User: The target is an HTH arsR-type domain-containing protein: MDAQQRNQLAALFHALADPTRLQILEHLKIGEHKVKDLTEHLGLAQSTVSAHLACLRDSELVSVRTQGRASMYSLNDSPQLEQVLSKAGELSRPGITAHHWNEQHPHAEAEK

The starting antibody Fv is: VH: QVQLVQSGAEVKKPGASVKVSCKAFGYTFTSHIIHWVRQAPGQGLEWVGWINPKFGLTNYAQKFQGRVTMTRDTSISTAYMELSRLRSDDTAVYYCARLEISRPSLDIWGQGTMVTVSS VL: DIQMTQSPSSVSASVGDRVTIACRASESIGKFLNWYQQRPGKAPQLLIYAASKLESGVPSRFSGSGSGTDFTLTINSLQPEDFATYYCQQGLFTILTFGGGTKLEIK

This is the structural model for those sequences.
């Protein structure tokens, strides 16, 4: 993997590293949405949803098309993205962050 | 004008598979998710799963995971639901229904396909 | 999973009566509740969406109300064609859940 490929992959993971953007992607799995539909369904401000959509679009995870005056957002290349998210979900099983990713402190123990 | 037309009734033996079709008319097939919902005789509505025809993405109810496969053919605007290893309690009318996201709701339903599983 | 509880499971009524059907969600679903009518031998049809909005072509004797967990469908002045089974449904974007249904029978 060359430096350009590393930068592109890092940009993809940055786009995915936000709970709101993951929630938007879950909504778009079932079809195109207007920004208004997403704001209503997520209970978020339009400016917040628009900023997240711009981030997803800039990372080529979603596309936009015009229908009348509305901007319609949809997933790009969904089978590959779905496989990535599914496998990432399997990797992120309960306790993984507290246990797996904090291993630089081997005396740290999970609190009950 | 907008409608979903399903394949005809099926009679199957336990252990067999059935494949029900759902053809869309009057709208862009890939613009809406298709849900599958079944209804056993005298019973309520039970969600089976959905397919996004644009991408082929699917999501199945846990009860059907491993026995149901949903596919589509965009060239003929048709969605399919296949249920394998049939048993008598799979006897039901199987409906396809379109999800209109702006509501959201199942705004258009197919006429239903009766699947009877008997020995 | 969100559970949907409909009550009553059946009701007997006469033409001209007012009937109220209840639907309760196990957790808040906002206003995102749909009602469907299913006449005997027919597919379900969308009646009400977003708790209270009538689908095109639905008579004004039908009304829906509620938000959060408690919802009602009201039919004013029942007509012969209203004797059917009614289902509530929730499911924003992934899993759909139906109520158990309410059968409305002629008295």
């Amino acid at each position: 993997m060359d430096a350009q490929q590393r930068n592109q992959l890092a940009a993809l993971f940055h786009a995915l590293a936000d709970p709101t953007r993951l929630q938007i992607l879950e909504h778009l799995k079932i079809g195109e949405h207007k920004v208004k539909d997403l704001t209503e369904h997520l209970g978020l401000a339009q400016s917040t949803v628009s900023a997240h959509l711009a981030c997803l679009r800039d990372s080529e995870l979603v596309s936009v098309r015009t229908q009348g005056r509305a901007s319609m957002y949809s997933l790009n290349d969904s089978p590959q993205l779905e496989q990535v998210l599914s496998k990432a979900g399997e990797l992120s099983r309960p306790g993984i962050t507290a246990h797996h990713w904090n291993e630089q402190h081997p005396h740290a123990e999970a609190e009950k | 004008q907008v409608q979903l037309v399903q394949s005809g009734a099926e009679v199957k033996k336990p252990g067999a598979s059935v494949k029900v079709s759902c053809k869309a008319f009057g709208y862009t097939f890939t613009s809406h998710i298709i849900h599958w919902v079944r209804q056993a005789p005298g019973q309520g509505l039970e969600w089976v799963g959905w397919i996004n025809p644009k991408f082929g993405l699917t999501n199945y109810a846990q009860k059907f995971q491993g026995r149901v496969t949903m596919t589509r053919d965009t060239s003929i605007s048709t969605a399919y639901m296949e249920l394998s290893r049939l048993r008598s309690d799979d006897t039901a009318v199987y409906y396809c229904a379109r999800l209109e996201i702006s509501r959201p709701s199942l705004d258009i339903w197919g006429q239903g396909t009766m699947v009877t599983v008997s020995s | 999973d969100i559970q949907m509880t409909q009550s009553p499971s059946s009701v007997s009524a006469s033409v001209g009566d007012r009937v109220t059907i209840a639907c309760r969600a196990s957790e808040s679903i906002g206003k995102f509740l749909n009602w469907y009518q299913q006449r005997p031998g027919k597919a379900p049809q969308l009646l009400i969406y977003a708790a209270s909005k009538l689908e095109s072509g639905v008579p004004s004797r039908f009304s829906g109300s509620g938000s959060g967990t408690d919802f009602t469908l009201t039919i004013n002045s029942l007509q012969p064609e209203d004797f059917a089974t009614y289902y509530c449904q929730q499911g924003l974007f992934t899993i759909l859940t139906f109520g158990g249904g309410t059968k409305l029978e002629i008295k």

Advisor: All structures and outcomes here are computational predictions, with no experimental test behind them.

User: Numbering each chain sequentially, with H: and L: for the heavy and light chains and no prefix for the target, what does H:I33V/H:N52S/L:F32T do?

Advisor: This mutant comes out behind the starting sequence in the prediction. It shrinks one side chain each in CDR-H1, CDR-H2 and CDR-L1. Neither antibody is placed reliably on the target, so contacts cannot explain the difference, and the start remains the parent sequence.

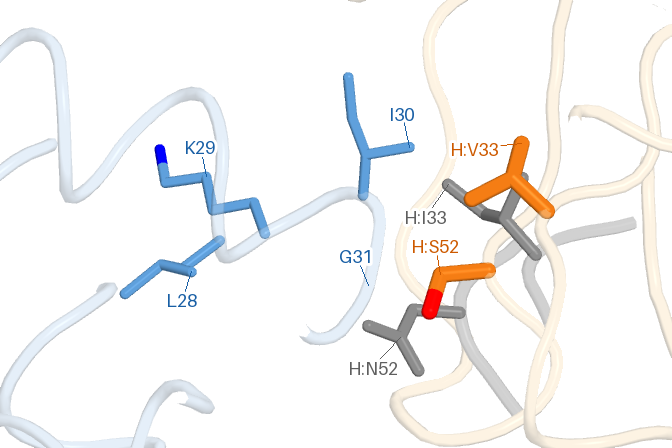
H:N52S and H:I33V near Lys29, Ile30 and Gly31, with old side chains gray, new ones orange and target residues blue. Only one of the repeated predictions is pictured each time, with dashes for its possible hydrogen bonds; the text counts only contacts that most of the models share.

User: What about H:I33M/H:L57V/H:I101N?

Advisor: It also falls behind. CDR-H1 gets a flexible methionine, CDR-H2 a shorter hydrophobic residue and CDR-H3 a polar amide. The binding mode stays uncertain, and no single mutation can be blamed.

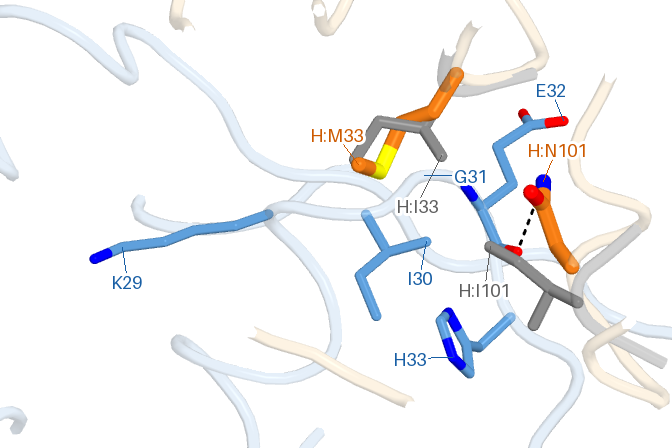
H:I101N and H:I33M beside the target stretch from Lys29 to His33.

User: And H:I33K alone?

Advisor: The prediction puts it behind the parent sequence. A long, charged side chain may suit this CDR-H1 position less than a compact hydrophobic one, though there is no dependable pose to confirm that.

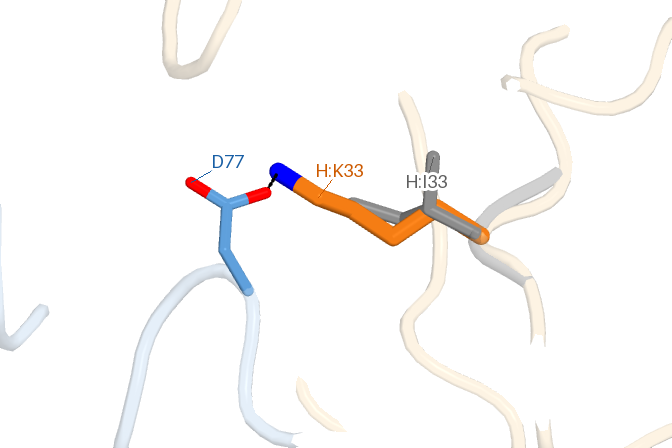
H:I33K with target Asp77, the old binder laid onto the new pose.

User: How does H:F55V/H:L57M/H:L99I fare?

Advisor: It comes out behind. All three positions stay hydrophobic, but CDR-H2 loses an aromatic ring and the other two side chains change shape. With the placement still unresolved, the structural cause is unclear.

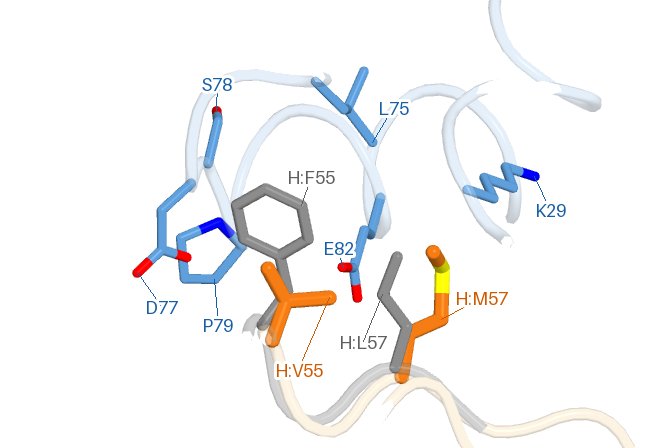
H:L57M and H:F55V near target Lys29, Leu75, Ser78 and Glu82.

User: What happens with H:P104Y?

Advisor: This mutant comes out ahead and becomes the parent sequence. With proline at this CDR-H3 position, the antibody has no well-defined placement. With tyrosine it does: H:Tyr104 lies against His27, Ile30, His33 and His41 and hydrogen-bonds to His33. A broad ring with a polar tip plausibly suits this histidine-rich patch, which offers both packing surface and hydrogen-bond partners. Removing proline may also free the loop's backbone.

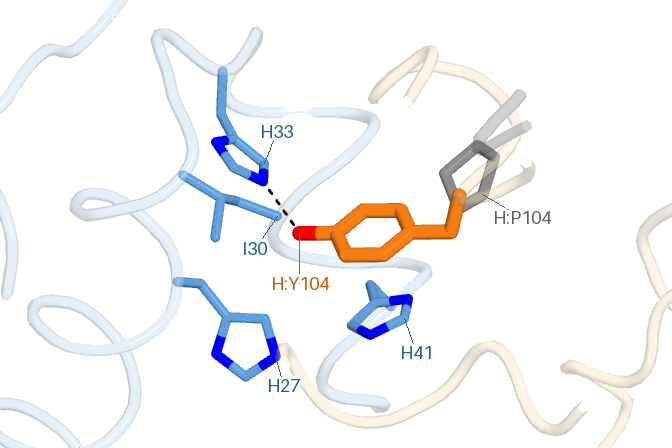
H:P104Y among target His27, Ile30, His33 and His41.

User: What does H:F55I/H:Y104N do?

Advisor: It lands far behind. In the parent sequence, H:Phe55 of CDR-H2 rests on Leu75, Asn76 and Asp77 while H:Tyr104 covers the histidine patch. With both rings gone, the antibody no longer docks convincingly. Asparagine can hydrogen-bond but probably lacks the necessary reach and surface, although the two mutations' effects cannot be separated.

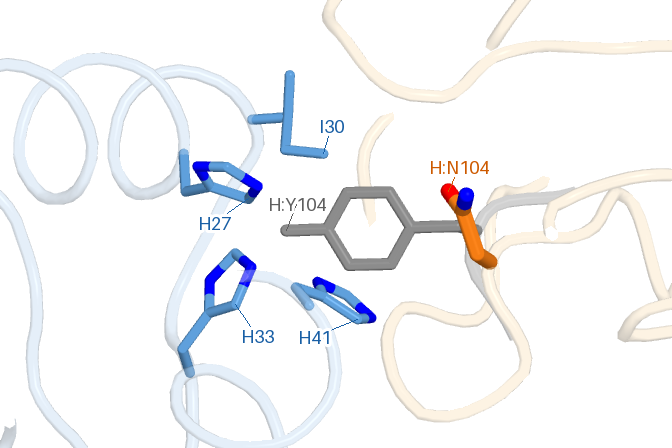
H:Y104N with target His27, Ile30, His33 and His41.

User: And H:N52E?

Advisor: This one mutation leaves the design far behind. H:Asn52 in CDR-H2 hydrogen-bonds to the backbone of Lys29, and with glutamate the pose becomes unreliable. Asparagine can donate a hydrogen bond to a backbone carbonyl, whereas the longer, negatively charged glutamate cannot, which may explain the loss.

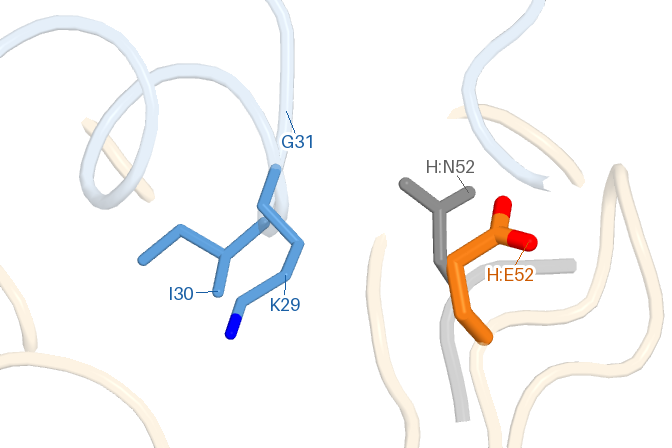
H:N52E beside target Lys29, Ile30 and Gly31.

User: How about H:I33V/L:L92W?

Advisor: It comes out far ahead, and both mutations pass into the parent sequence. H:Val33 touches Ile30 as the isoleucine does. In CDR-L3, L:Trp92 keeps the leucine's packing against His41 but not its backbone hydrogen bond. Elsewhere, H:Tyr104 gains a hydrogen bond to His27. The pair may let the antibody seat more closely around the tyrosine, but neither mutation can be credited alone.

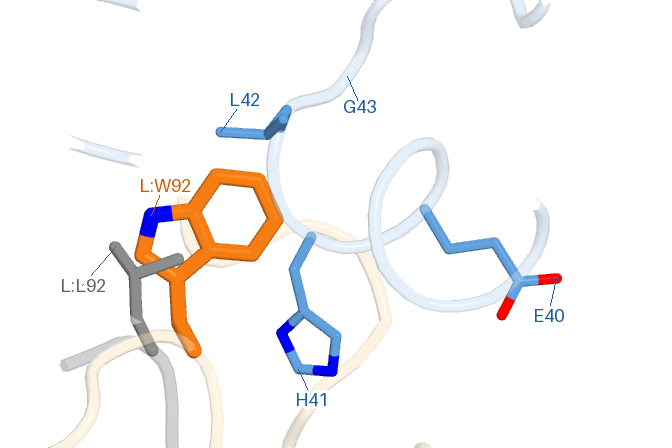
L:L92W near target Glu40, His41, Leu42 and Gly43.

User: What is the effect of L:G30N?

Advisor: The mutant falls behind. L:Gly30 in CDR-L1 has no lasting contact with the target, and asparagine only grazes Glu40. Neighboring L:Lys31 gains a salt bridge to Glu40, but two hydrogen bonds disappear: H:Tyr104 to His27, and the L:Gly91 backbone to His41. The new charge pair apparently does not make up for the disturbance at the histidines.

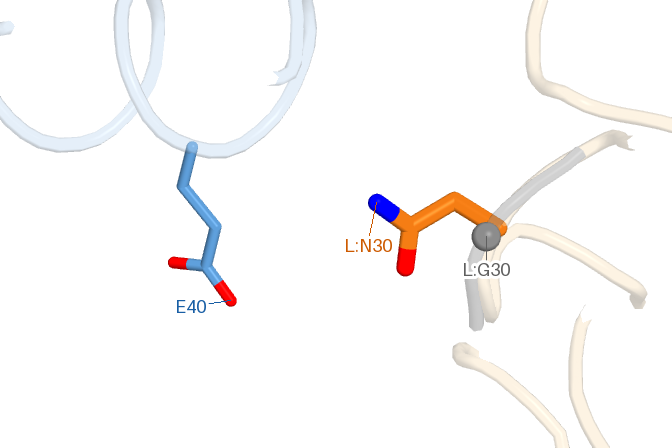
L:G30N next to target Glu40.

User: And H:I101V/L:W92L/L:F93N?

Advisor: The prediction places it ahead, making it the new parent sequence. H:Val101 in CDR-H3 keeps the isoleucine's contacts with Ile30 and His33 and gives up Gly31. The restored L:Leu92 packs against His41 and regains its backbone hydrogen bond there, while L:Gly91 loses its own. L:Asn93 brushes His27, whereas the phenylalanine has no steady partner, and H:Phe55 picks up contact with Leu75. Replacing an unused hydrophobic ring with a polar group may help, but the gain belongs to the three mutations together.

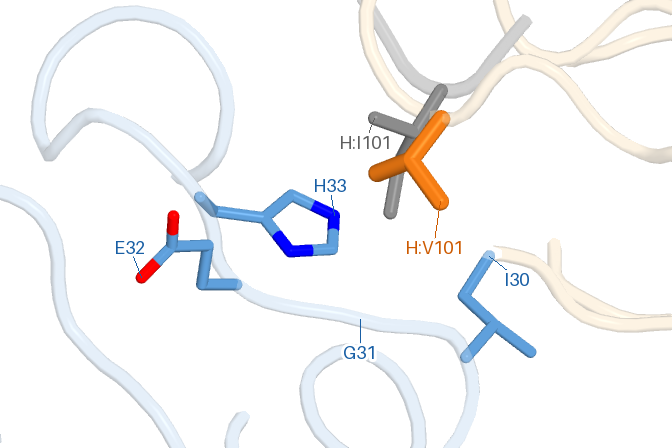
H:I101V by target Ile30, Gly31, Glu32 and His33.

User: What about H:F55N/H:Y104S/L:T94F?

Advisor: It ends up far behind. H:Ser104 makes only a glancing contact with His41, giving up the tyrosine's broad packing and both hydrogen bonds. H:Asn55 touches and hydrogen-bonds to Ser78 but loses the phenylalanine's contacts with Leu75 and Pro79. In CDR-L3, L:Phe94 keeps the threonine's contacts with His27 and Ile30 but not Glu26, and L:Leu92 stops packing against His41. Small polar residues seem unable to fill the space left by the two heavy-chain rings.

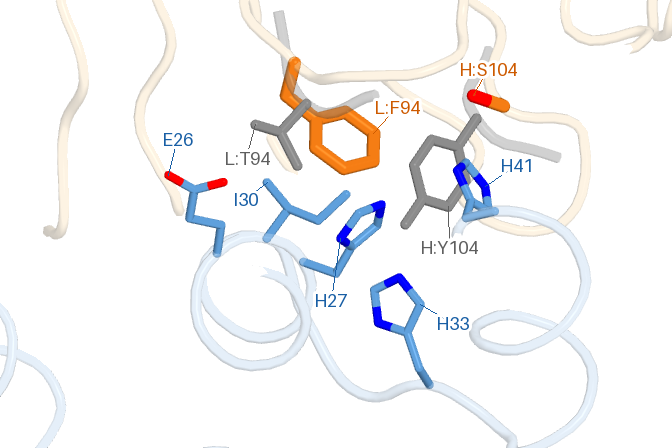
H:Y104S and L:T94F with target Glu26, His27, Ile30, His33 and His41.

User: How does H:V101I/L:T94Y compare?

Advisor: It comes out behind the parent sequence. H:Ile101 still meets Ile30 and His33, and L:Tyr94 meets Glu26, His27 and Ile30 just as threonine does. The contacts therefore do not explain the result. Both side chains grow, so crowding is one possibility.

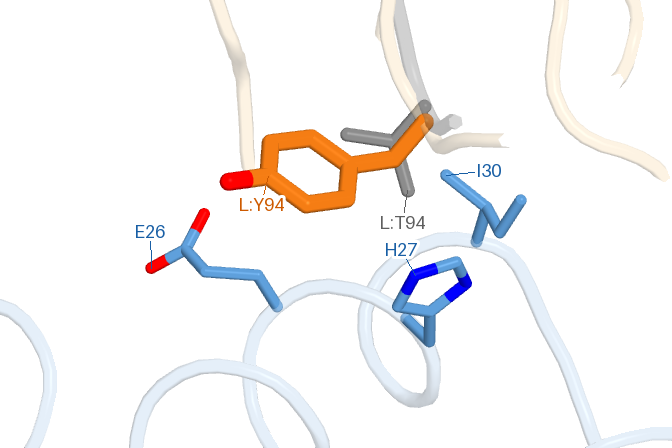
L:T94Y against target Glu26, His27 and Ile30.

User: What does H:F55Y/H:Y104L/L:L92F give?

Advisor: The prediction puts this mutant far behind. H:Leu104 retains only the packing against His41, and its side chain cannot hydrogen-bond. L:Phe92 merely skims His27 and His41, losing the leucine's packing and backbone bond. H:Tyr55 stays on Leu75 and hydrogen-bonds to its backbone, but trades Ser78 and Pro79 for Asp77. H:Val101 also loses Ile30. Hydrophobicity alone seems insufficient for the histidine patch, though all three mutations may contribute.

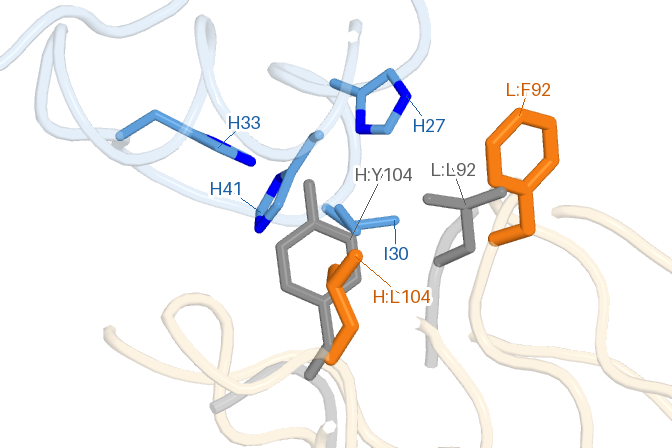
H:Y104L and L:L92F among target His27, Ile30, His33 and His41.

User: And H:Y104S/L:T94F?

Advisor: It too comes out far behind. Again H:Ser104 hardly reaches His41, L:Phe94 lacks the Glu26 contact, and L:Leu92 loses its packing. H:Phe55 slips off Leu75 even though it is unchanged. This pair thus causes a large drop without H:F55N. The contacts point mainly to the missing tyrosine, but its effect is not isolated.

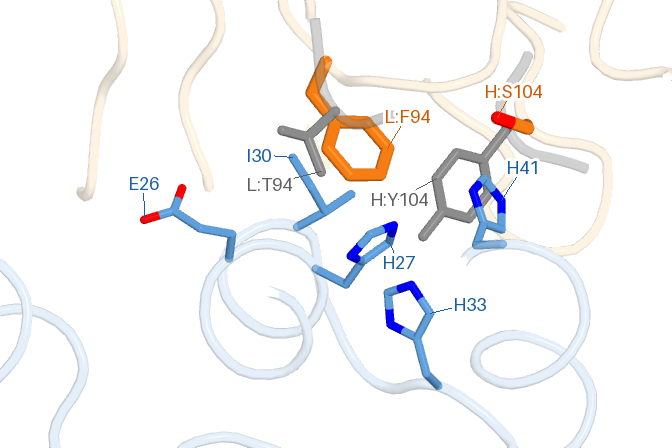
H:Y104S and L:T94F near target Glu26, His27, Ile30, His33 and His41.

User: What happens with H:L99V?

Advisor: The mutant falls behind. H:Leu99 in CDR-H3 rests against Ile30, while valine makes no consistent contact, probably because it is too short. The H:Ser102 backbone gains a hydrogen bond to His41 and H:Arg103 a salt bridge to Glu40, yet these apparently do not compensate.

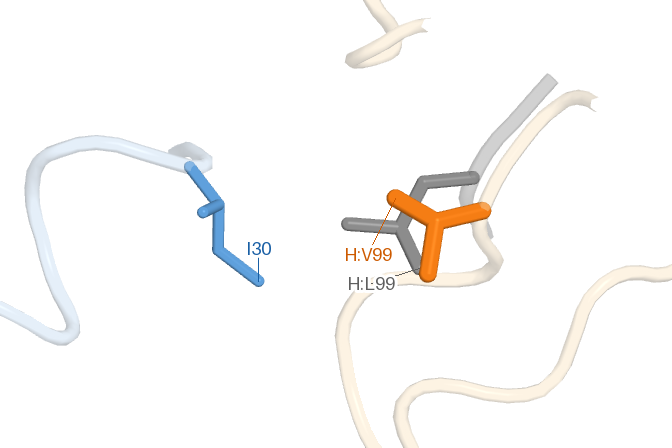
H:L99V beside target Ile30.

User: Which sequence is best overall?

Advisor: The one carrying H:I33V/H:I101V/H:P104Y/L:F93N, which comes out far ahead of the start and has a confidently predicted interface: VH: QVQLVQSGAEVKKPGASVKVSCKAFGYTFTSHVIHWVRQAPGQGLEWVGWINPKFGLTNYAQKFQGRVTMTRDTSISTAYMELSRLRSDDTAVYYCARLEVSRYSLDIWGQGTMVTVSS VL: DIQMTQSPSSVSASVGDRVTIACRASESIGKFLNWYQQRPGKAPQLLIYAASKLESGVPSRFSGSGSGTDFTLTINSLQPEDFATYYCQQGLNTILTFGGGTKLEIK

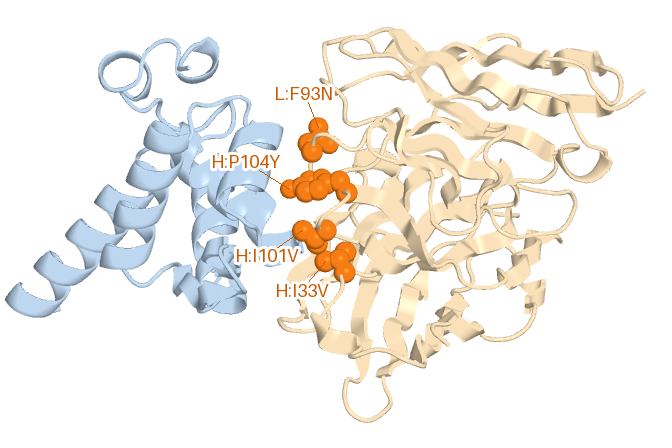
The whole final complex, with the target pale blue, the binder pale orange and side chains that differ from the start as orange spheres.

User: What does this target want from a binder?

Advisor: The predictions favor an aromatic ring with a hydrogen-bonding tip at the histidine patch: H:Tyr104 spans His27, Ile30, His33 and His41 and bonds to His27 and His33. Around Ile30, they favor closely fitted hydrophobic residues, with compact H:Val33 and H:Val101, the longer H:Leu99, and H:Trp50, which also covers Lys29.

In CDR-H2, the preferred design has the short, neutral amide of H:Asn52 at the Lys29 backbone, the ring of H:Phe55 on Leu75, Ser78 and Pro79, and H:Leu57 against Lys29, Ser78 and Glu82. The light chain adds L:Phe32 on Glu40 and His41, L:Leu92 on His41, and the small L:Thr94 against Glu26, His27 and Ile30.

The predictions disfavor glutamate in place of H:Asn52, shortening H:Leu99 and asparagine in place of L:Gly30. Mutants that replace H:Tyr104 or H:Phe55, or swap L:Thr94 for a ring, also fall behind, though that evidence comes from combined mutations. Both mutants that gain a salt bridge to Glu40 lose ground, so the predictions favor preserving the packing around Ile30 and the tyrosine's hydrogen bonds over adding that charge pair.